The surface this nanobody covered on its target, a DUF2185 domain-containing protein from Burkholderia, was a patch of β-strands with exposed hydrophobic side chains, bordered by polar and acidic loops. All structures here were predicted, and every binding outcome was inferred from them rather than measured.

Target: MATREWPFPDPQNVAVIADKRILQGQDWIAYVSHDRDDGMWQFHANRTEPLNENDASVVSLKNVTDIDSTVFALSNLPVGWHAWRSSRNSEWKTAENKDC

Starting nanobody: QVQLVESGGGVVQPGRSLRLSCAASGSISSISAMGWYRQAPGKQRELVASIFIGIGSTNYADSVKGRFTISRDNSKNTMYLQMNSLKPEDTAVYYCYAKQLRLVTGLRLKLYDYWGQGTQVTVSS

The two are predicted to dock like this:
């Protein structure tokens, strides 16, 4: 039996925002933010349209990592930074989020 | 605005049960999570149980797993915490909370917390 150490500084049960398409298995995680003003993690699908409150839900960080373990690579993403990628299999690009 | 009112607290002997209720009113269609925190004298507030409404999943603190059950009556906008096999360590003020998801600036989502006033649970022999 192998156990995976939890690499985030946040607890597994911390509340995060996740796109419903990701939660429903209908899309992949294309954009992640670690928000400066409240420390919130957000996980979004590859959307070209503006967000709506109905597009996302609140889940635990563990719920998100169980769906897509590639987000573990972002465990050290600093507050105020964001990440994106062009496909499910692409490496993450990261930068400081000037709008946040 | 979301308003939360707790009820069901009281004084009980160890090993007994209590059922807490939390009635939500106001702008409740946008609530995305609900749950219970507790705070014992001299201690920090701690998460007891939560429901994530979008996926219907529940989460529990290790200290209450197997003894406490969170549930929700969608038709009455009421959340419950069934507390079985109560121990003196469960003595605390229990707070209902709700998280509301709002779109701000048209570009970002924000999560807002709302709290009830609390209900006292005392477990003593």
């Amino acid at each position: 039996m192998a156990t995976r150490e939890w690499p985030f500084p946040d607890p597994q049960n911390v509340a995060v925002i996740a796109d419903k398409r990701i939660l429903q298995g209908q899309d992949w995680i294309a954009y992640v933010s670690h928000d400066r003003d409240d420390g919130m993690w957000q996980f979004h699908a590859n959307r070209t349209e503006p967000l709506n409150e109905n597009d996302a839900s609140v889940v635990s960080l563990k719920n998100v990592t169980d769906i897509d373990s590639t987000v573990f690579a972002l465990s050290n993403l600093p507050v105020g930074w964001h990440a994106w990628r062009s496909s499910r299999n692409s490496e993450w690009k990261t930068a400081e989020n000037k709008d946040c | 605005q979301v308003q939360l009112v707790e009820s069901g607290g009281g004084v009980v002997q160890p090993g007994r049960s209590l059922r807490l209720s939390c009635a939500a009113s106001g702008s409740i269609s946008s609530i995305s999570a609900m749950g219970w925190y507790r705070q014992a004298p001299g201690k920090q507030r701690e998460l007891v149980a939560s429901i994530f409404i979008g996926i219907g999943s529940t989460n529990y603190a290790d200290s209450v797993k197997g003894r406490f059950t969170i549930s929700r009556d969608n038709s009455k906008n009421t959340m419950y915490l069934q507390m079985n096999s109560l121990k003196p360590e469960d003595t605390a003020v229990y707070y209902c909370y709700a998280k509301q998801l709002r779109l701000v600036t048209g570009l970002r989502l924000k999560l807002y917390d709302y709290w009830g006033q609390g209900t006292q649970v005392t477990v003593s022999s």

Numbering is sequential along each chain, not an antibody scheme. All substitutions were in the binder, and each mutant was built on and compared with the reference, meaning the best design up to that point.

The first mutant combined G54A in CDR2 with K99L in CDR3. Gly54 had grazed target Ser57, and Lys99 had rested on target Ala15. Here's what the pair did to predicted affinity: it raised it. Ala54 still grazed Ser57, while Leu99 only brushed target Ala15 and Val58. Removing a charge beside hydrophobic residues may have helped, but neither substitution could be credited alone. Both were kept.

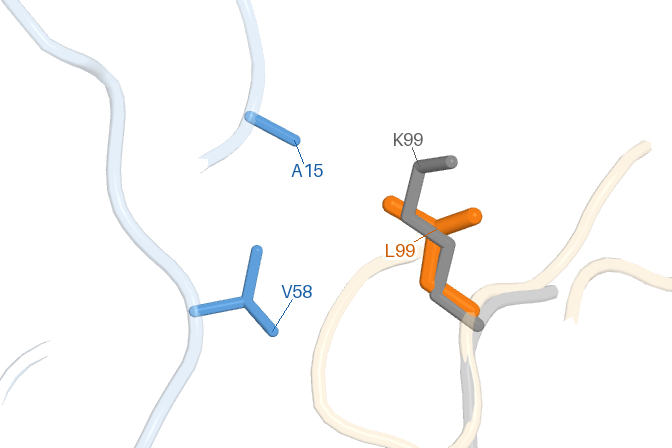
K99L beside target Ala15 and Val58, with the old side chain gray, the new one orange and target residues blue. Only one of the repeated predictions is pictured each time, with dashes for its possible hydrogen bonds; the text goes by what most predictions agree on, which may be fewer bonds.

Next came A54G, I55D and L103E. Ala54 had skimmed target Ser57, Ile55 had leaned on target Leu23, Val59 and Asn63, and Leu103 had met target Glu53, partly through a backbone hydrogen bond. The trio was predicted to render the binder more potent, and it became the reference. The restored Gly54 hydrogen-bonded to Ser57 and paired backbone to backbone with target Val58. Asp55 hydrogen-bonded to target Ser60 and Asn63, and Glu103 lay against target Asn52. Binder Asn59 also gained a hydrogen bond to target Asn13. This network plausibly anchored CDR2, though the substitutions' shares were unresolved.

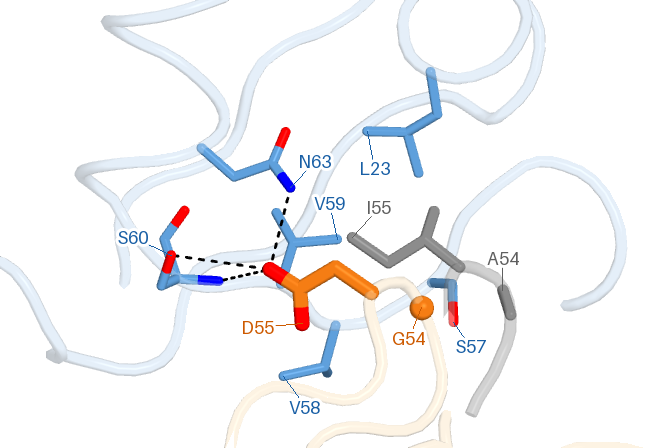
I55D and A54G with target Leu23, Ser57, Val58, Val59, Ser60 and Asn63.

L101N replaced a CDR3 leucine that sat against target Ile17, Glu53 and Ala56. Predicted affinity for this mutant went down sharply. No reliable binding mode emerged, probably because a polar amide was a poor partner for Ile17 and Ala56.

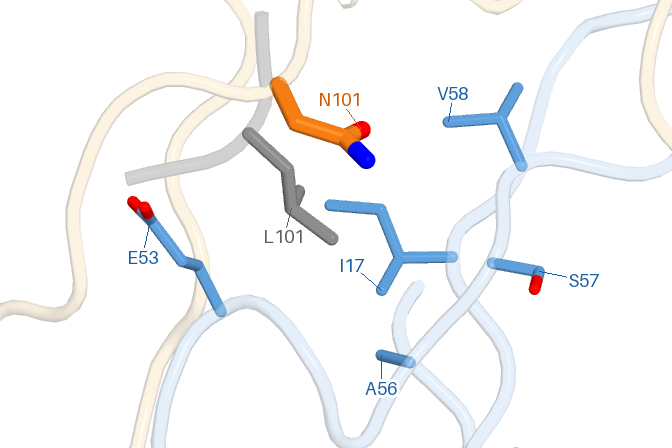
L101N with target Ile17, Glu53, Ala56, Ser57 and Val58.

L107R changed a CDR3 residue in light contact with target Leu51 and Asp99. With L107R, the modelled binder appeared to bind more tightly, so it was carried forward. Arg107 merely brushed Leu51, and the contacts did not explain the gain. General attraction to this acidic region was one possibility.

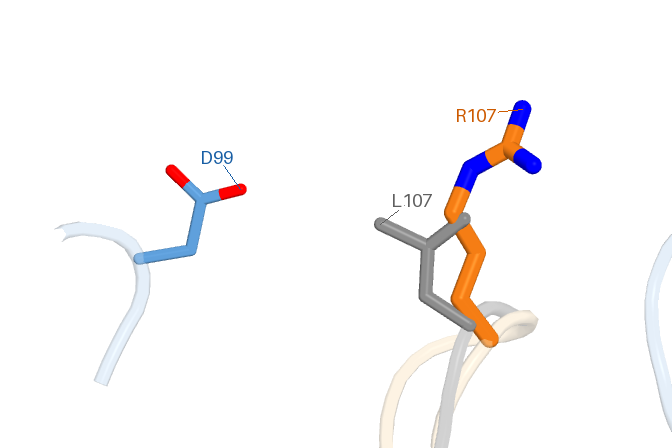
L107R near target Asp99.

S32D altered a CDR1 serine resting on target Val58. In terms of predicted binding, it made the binder inferior to the reference. Asp32 still touched Val58, but the binder shifted, Gly54 lost its bond to target Ser57, and Glu103 approached the like-charged target Glu53. A carboxylate was probably unwelcome against valine.

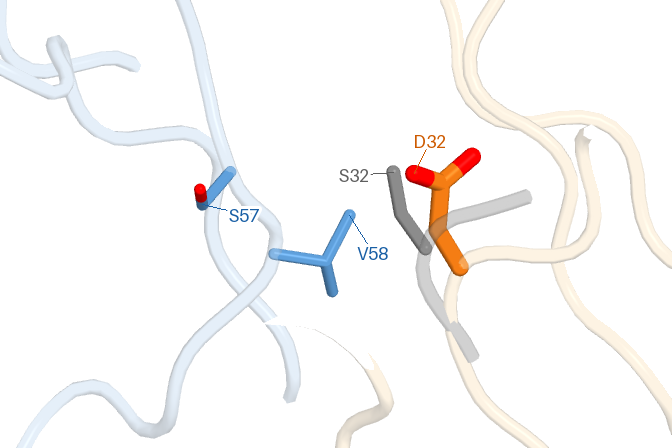
S32D with target Ser57 and Val58.

F52Y, S57G and R102T were tried together. Binder Phe52 had covered target Val14, Ala15, Val58, Val59 and Ser60, while binder Ser57 and Arg102 had grazed target Ser60 and Glu53, respectively. Here's what the set did in the prediction: it lowered affinity. Tyr52 kept the ring's contacts and added hydrogen bonds to the backbone of target Asn13 and Ala15, Gly57 had no lasting contact, and Thr102 still grazed Glu53. A floppier CDR2 or the lost positive charge could have been responsible, so tyrosine could not be singled out.

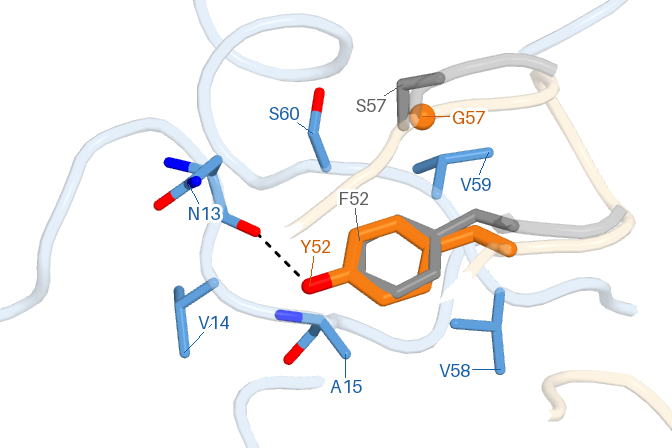
F52Y and S57G with target Asn13, Val14, Ala15, Val58, Val59 and Ser60.

G54Q put a side chain on the glycine whose backbone bonded to target Ser57 and Val58. It was predicted to leave the binder far less potent. The complex could not be modelled convincingly, suggesting that the close backbone pairing left no room for glutamine.

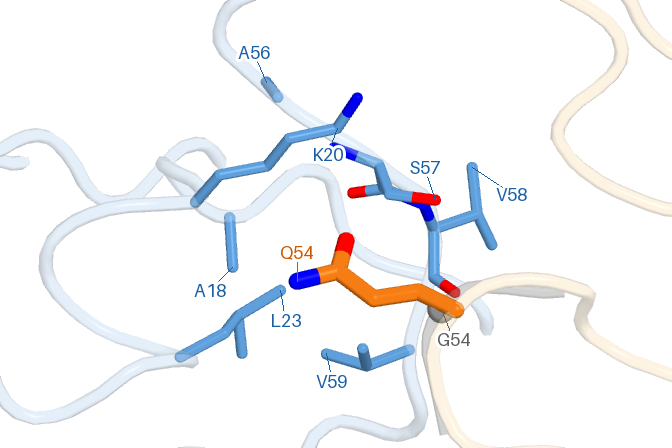
G54Q, laid onto the earlier design's pose, with target Ala18, Lys20, Leu23 and Ala56 to Val59.

R107S, R108Q and L111Y all fell in CDR3. Arg107 had brushed target Leu51, Arg108 had formed salt bridges with target Asp35 and Asp37, and Leu111 had contacted target Ile17, Met40 and Val58. Predicted affinity dropped steeply, with no dependable placement of the binder. Removing arginines from an acidic surface was a likely cause, though tyrosine's bulk may have contributed.

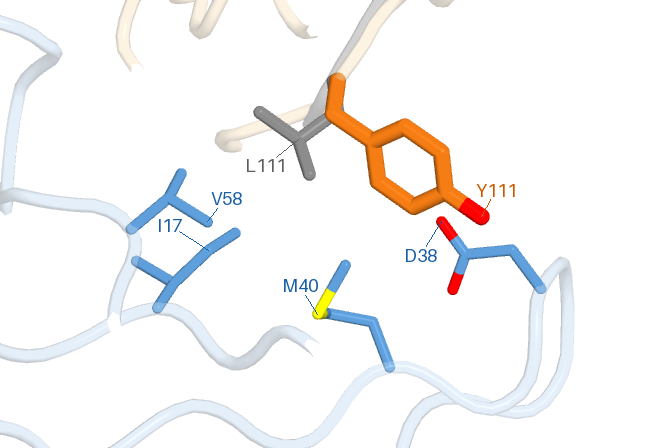
L111Y with target Ile17, Asp38, Met40 and Val58.

E103D was paired with L109H. Both original residues had touched target Asn52, and Leu109 had also lain on target Ile17 and made a backbone hydrogen bond to target Gln42. With this pair, the modelled binder appeared to bind much less tightly. Its position was uncertain. Histidine may have suited Ile17 poorly, but the shorter acid at 103 was not tested separately.

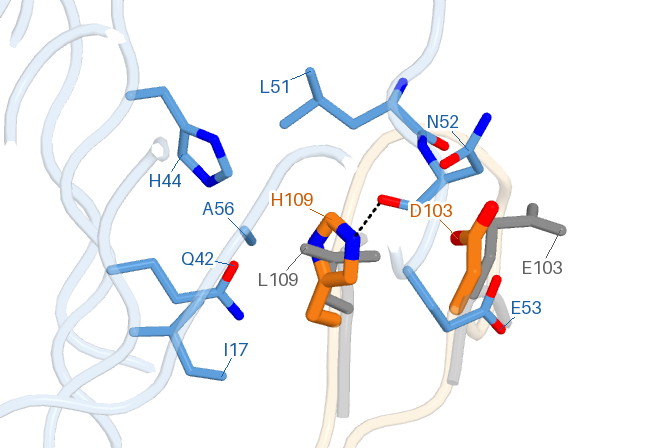
L109H and E103D with target Ile17, Gln42, His44, Leu51, Asn52, Glu53 and Ala56.

G54A then returned on its own, at the glycine bonded to target Ser57 and Val58. For predicted binding, it made the binder far inferior to the reference. Ala54 only skimmed those residues, the hydrogen bonds vanished, and Asp55 came off target Val59. Alanine had been tolerated earlier, when the pairing was absent anyway, but here even a methyl group seemed to disrupt it.

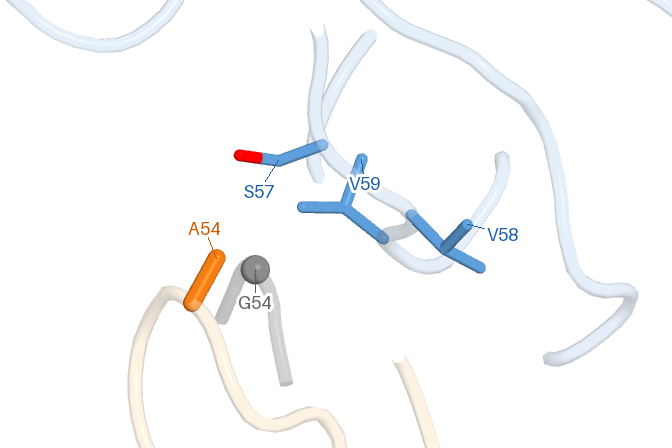
G54A with target Ser57, Val58 and Val59.

G54H placed a ring at the same backbone contact with target Ser57 and Val58. Here's what it did to computed affinity: it lowered it greatly. His54 reached target Leu23, Ser57 and Val59 and hydrogen-bonded to Ser57, but the Val58 pairing was gone. Side-chain contacts apparently could not replace glycine's close approach.

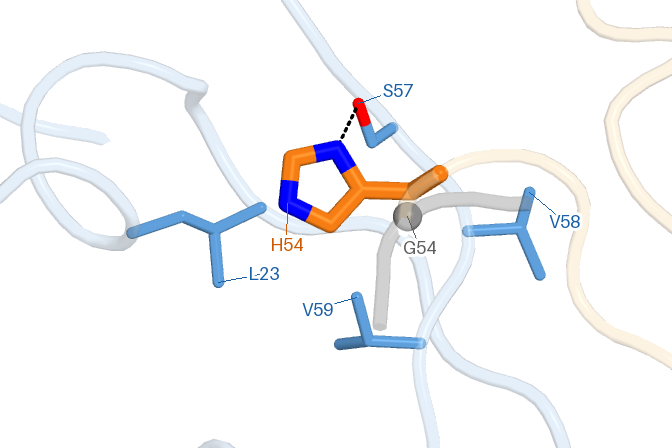
G54H with target Leu23, Ser57, Val58 and Val59.

N59S shortened the binder asparagine that hydrogen-bonded to target Asn13. It was expected to render the binder much less potent. Ser59 touched Asn13 without bonding, the binder moved, and Gly54 lost its bond to target Ser57. The amide's reach probably helped hold CDR2 in register.

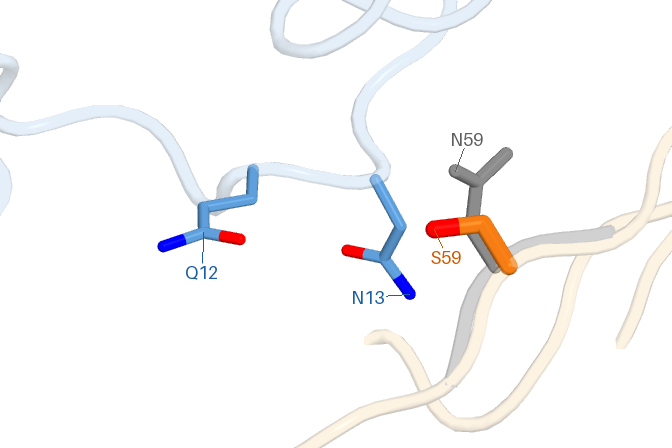
N59S with target Gln12 and Asn13, the old binder laid onto the new pose.

N59H and E103H replaced the binder's partners for target Asn13 and Asn52, respectively. Predicted affinity for this mutant fell a long way. His59 kept a hydrogen bond to Asn13, while His103 only grazed target Leu51, Asn52 and Glu53. Gly54 and Asp55 lost bonds to target Ser57 and the Ser60 backbone. Bonding to Asn13 was evidently not sufficient, though either histidine could have unsettled the fit.

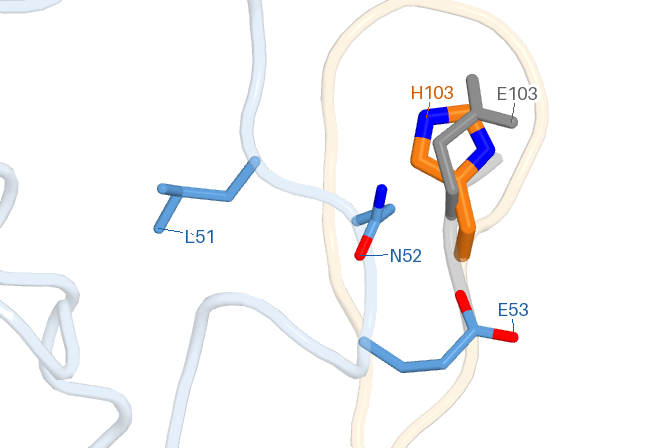
E103H with target Leu51, Asn52 and Glu53.

L101P revisited the leucine on target Ile17 and Ala56. With proline there, the binder appeared to bind far less tightly in the model. Pro101 left both residues and just brushed target Glu53, while Glu103 and Leu109 lost target Asn52. Like asparagine, proline presumably failed to fill the hydrophobic spot, and it may also have bent the loop.

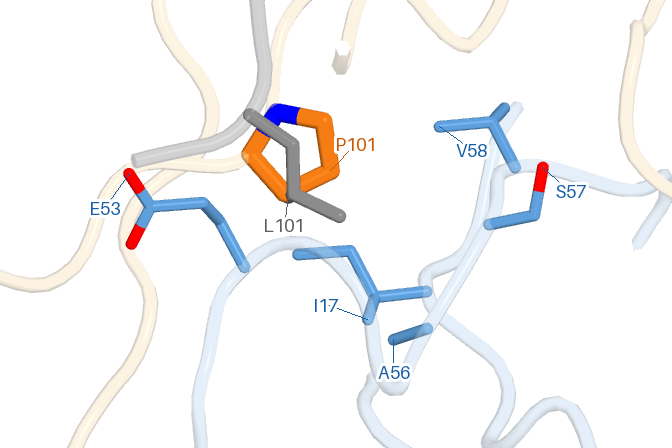
L101P with target Ile17, Glu53, Ala56, Ser57 and Val58.

L111K exchanged the leucine touching target Ile17, Met40 and Val58 for lysine. In terms of predicted binding, it made the binder superior, and it became the reference. Lys111 lay along Met40 and target Asp38. Elsewhere Ser32, Ala33 and Arg107 gained contacts with target Ser57, Val58 and Tyr31, respectively. Lysine probably suited this boundary, offering a hydrocarbon stem to methionine and a positive tip near aspartate, although no salt bridge was seen.

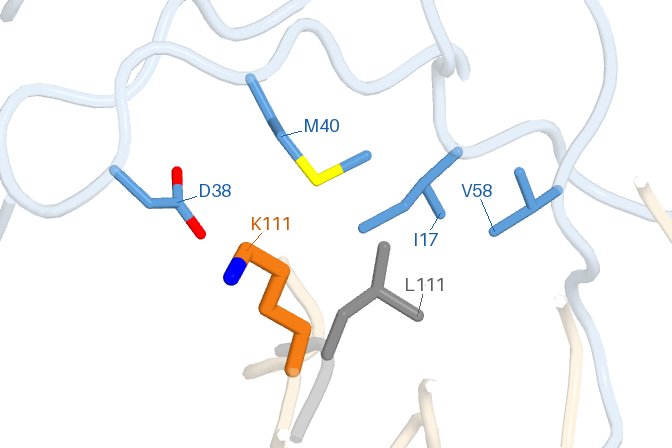
L111K with target Ile17, Asp38, Met40 and Val58.

Another mutant carried L101F, T105H and R108Y. Leu101 had sat on target Ile17, Ala56 and Ser57, and Thr105 had lacked a stable contact. Arg108 had touched target Ser33, Gln42 and Cys100, with a salt bridge to target Asp35 and a hydrogen bond to the target Asp99 backbone. Here's what these did to predicted affinity: they cut it severely. No trustworthy complex resulted. Losing the arginine's network or crowding position 101 could each have accounted for that.

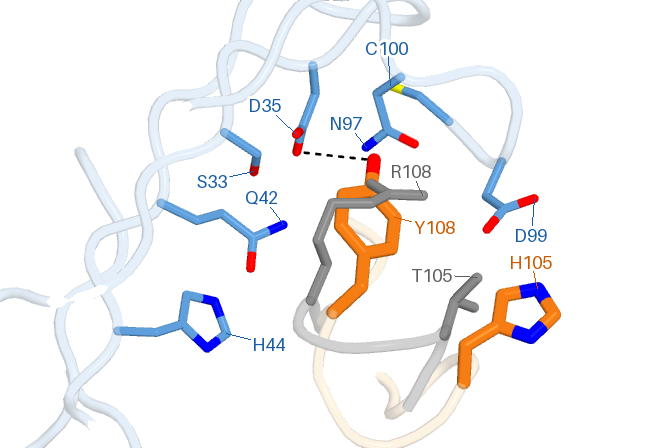
R108Y and T105H with target Ser33, Asp35, Gln42, His44, Asn97, Asp99 and Cys100.

A33V enlarged a CDR1 alanine lying on target Val58. It was predicted to make the binder less potent. Val33 kept that contact, but binder Asn59 no longer rested against target Asn13, so the extra bulk may have nudged CDR2.

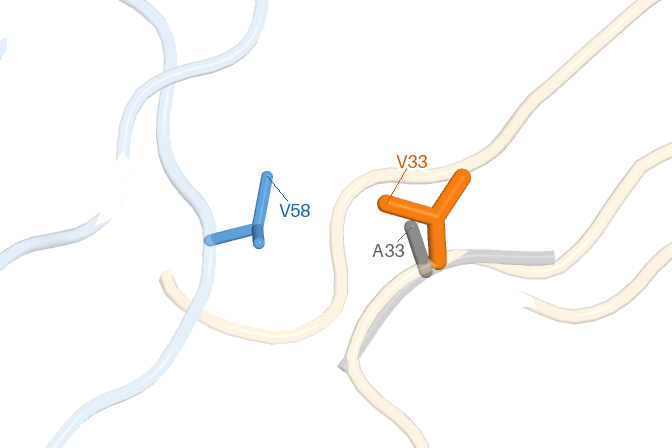
A33V with target Val58.

Y112S removed a CDR3 ring that had no consistent target contact. Predicted affinity stayed about the same, and the reference was retained. Ser112 made no lasting contact either, as expected away from the interface, and Arg108's loss of contact with target Gln42 seemed to cost little.

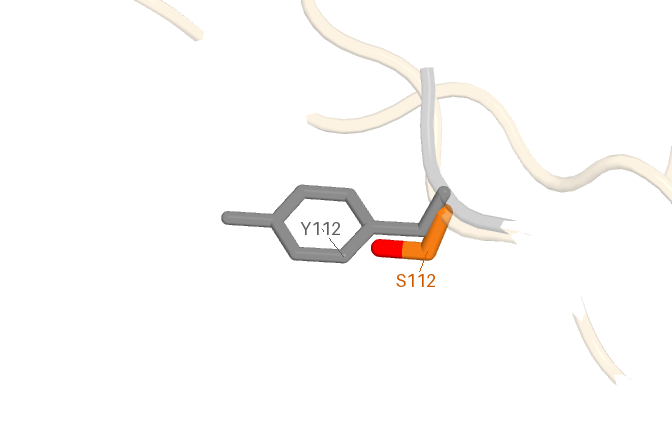
Y112S, with no target residue close enough to be drawn.

F52W enlarged the ring covering target Val14, Ala15, Val58, Val59 and Ser60. With F52W, the modelled binder appeared to bind much less tightly. Trp52 hydrogen-bonded to the backbone of target Asn13 but lost Val14, and Asp55 lost its bond to target Asn63. The indole was probably too large to leave its neighbours seated.

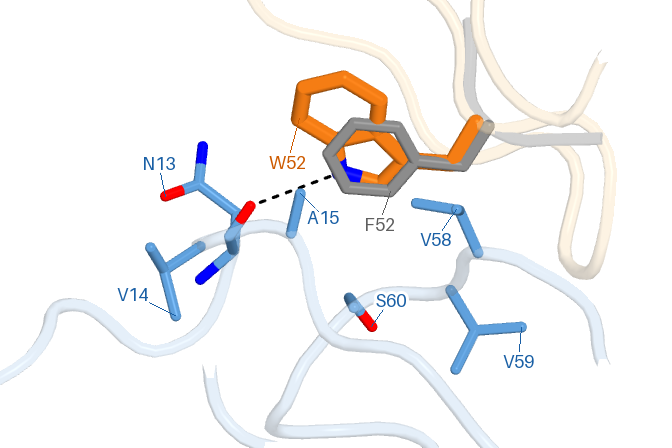
F52W with target Asn13, Val14, Ala15, Val58, Val59 and Ser60.

The best design overall was the L111K mutant, which differed from the start by I55D, K99L, L103E, L107R and L111K. It was predicted to bind far better than the start, with a confidently modelled interface.

Final nanobody: QVQLVESGGGVVQPGRSLRLSCAASGSISSISAMGWYRQAPGKQRELVASIFIGDGSTNYADSVKGRFTISRDNSKNTMYLQMNSLKPEDTAVYYCYALQLREVTGRRLKKYDYWGQGTQVTVSS

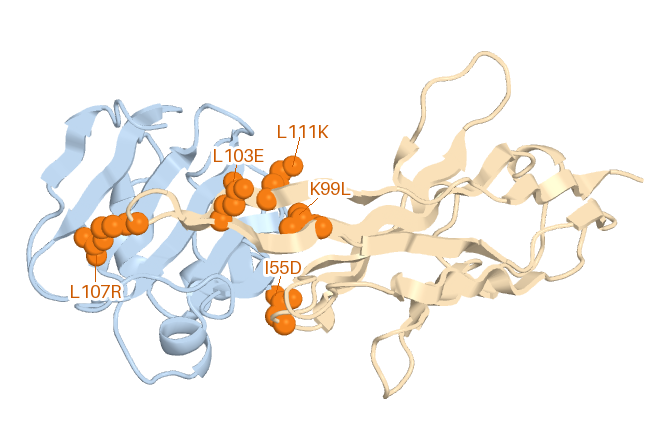
The whole final complex, with the target pale blue, the binder pale orange and side chains that differ from the start as orange spheres.

For this target, the predictions favored a CDR2 seated closely on the strand from Ser57 to Ser60. That meant binder Gly54 for backbone pairing, Phe52 over the hydrophobic patch and Asn59 reaching target Asn13. Binder Asp55 bonded to target Ser60 and Asn63, though it was never tested alone. In CDR1, small uncharged residues at 32 and 33 suited target Val58.

In CDR3, the predictions favored leucine at 101 against target Ile17 and Ala56, and positive residues at 107 and 111 toward the acidic border. Binder Arg108 at target Asp35 and Leu109 at target Gln42 also looked worth keeping, though they were only changed in combinations. They disfavored any tested side chain at 54 once the backbones had paired, an acid at 32, more bulk at 33, tryptophan at 52, serine at 59, and asparagine or proline at 101. A new hydrogen bond was no reason to accept a larger residue that disturbed the surrounding fit.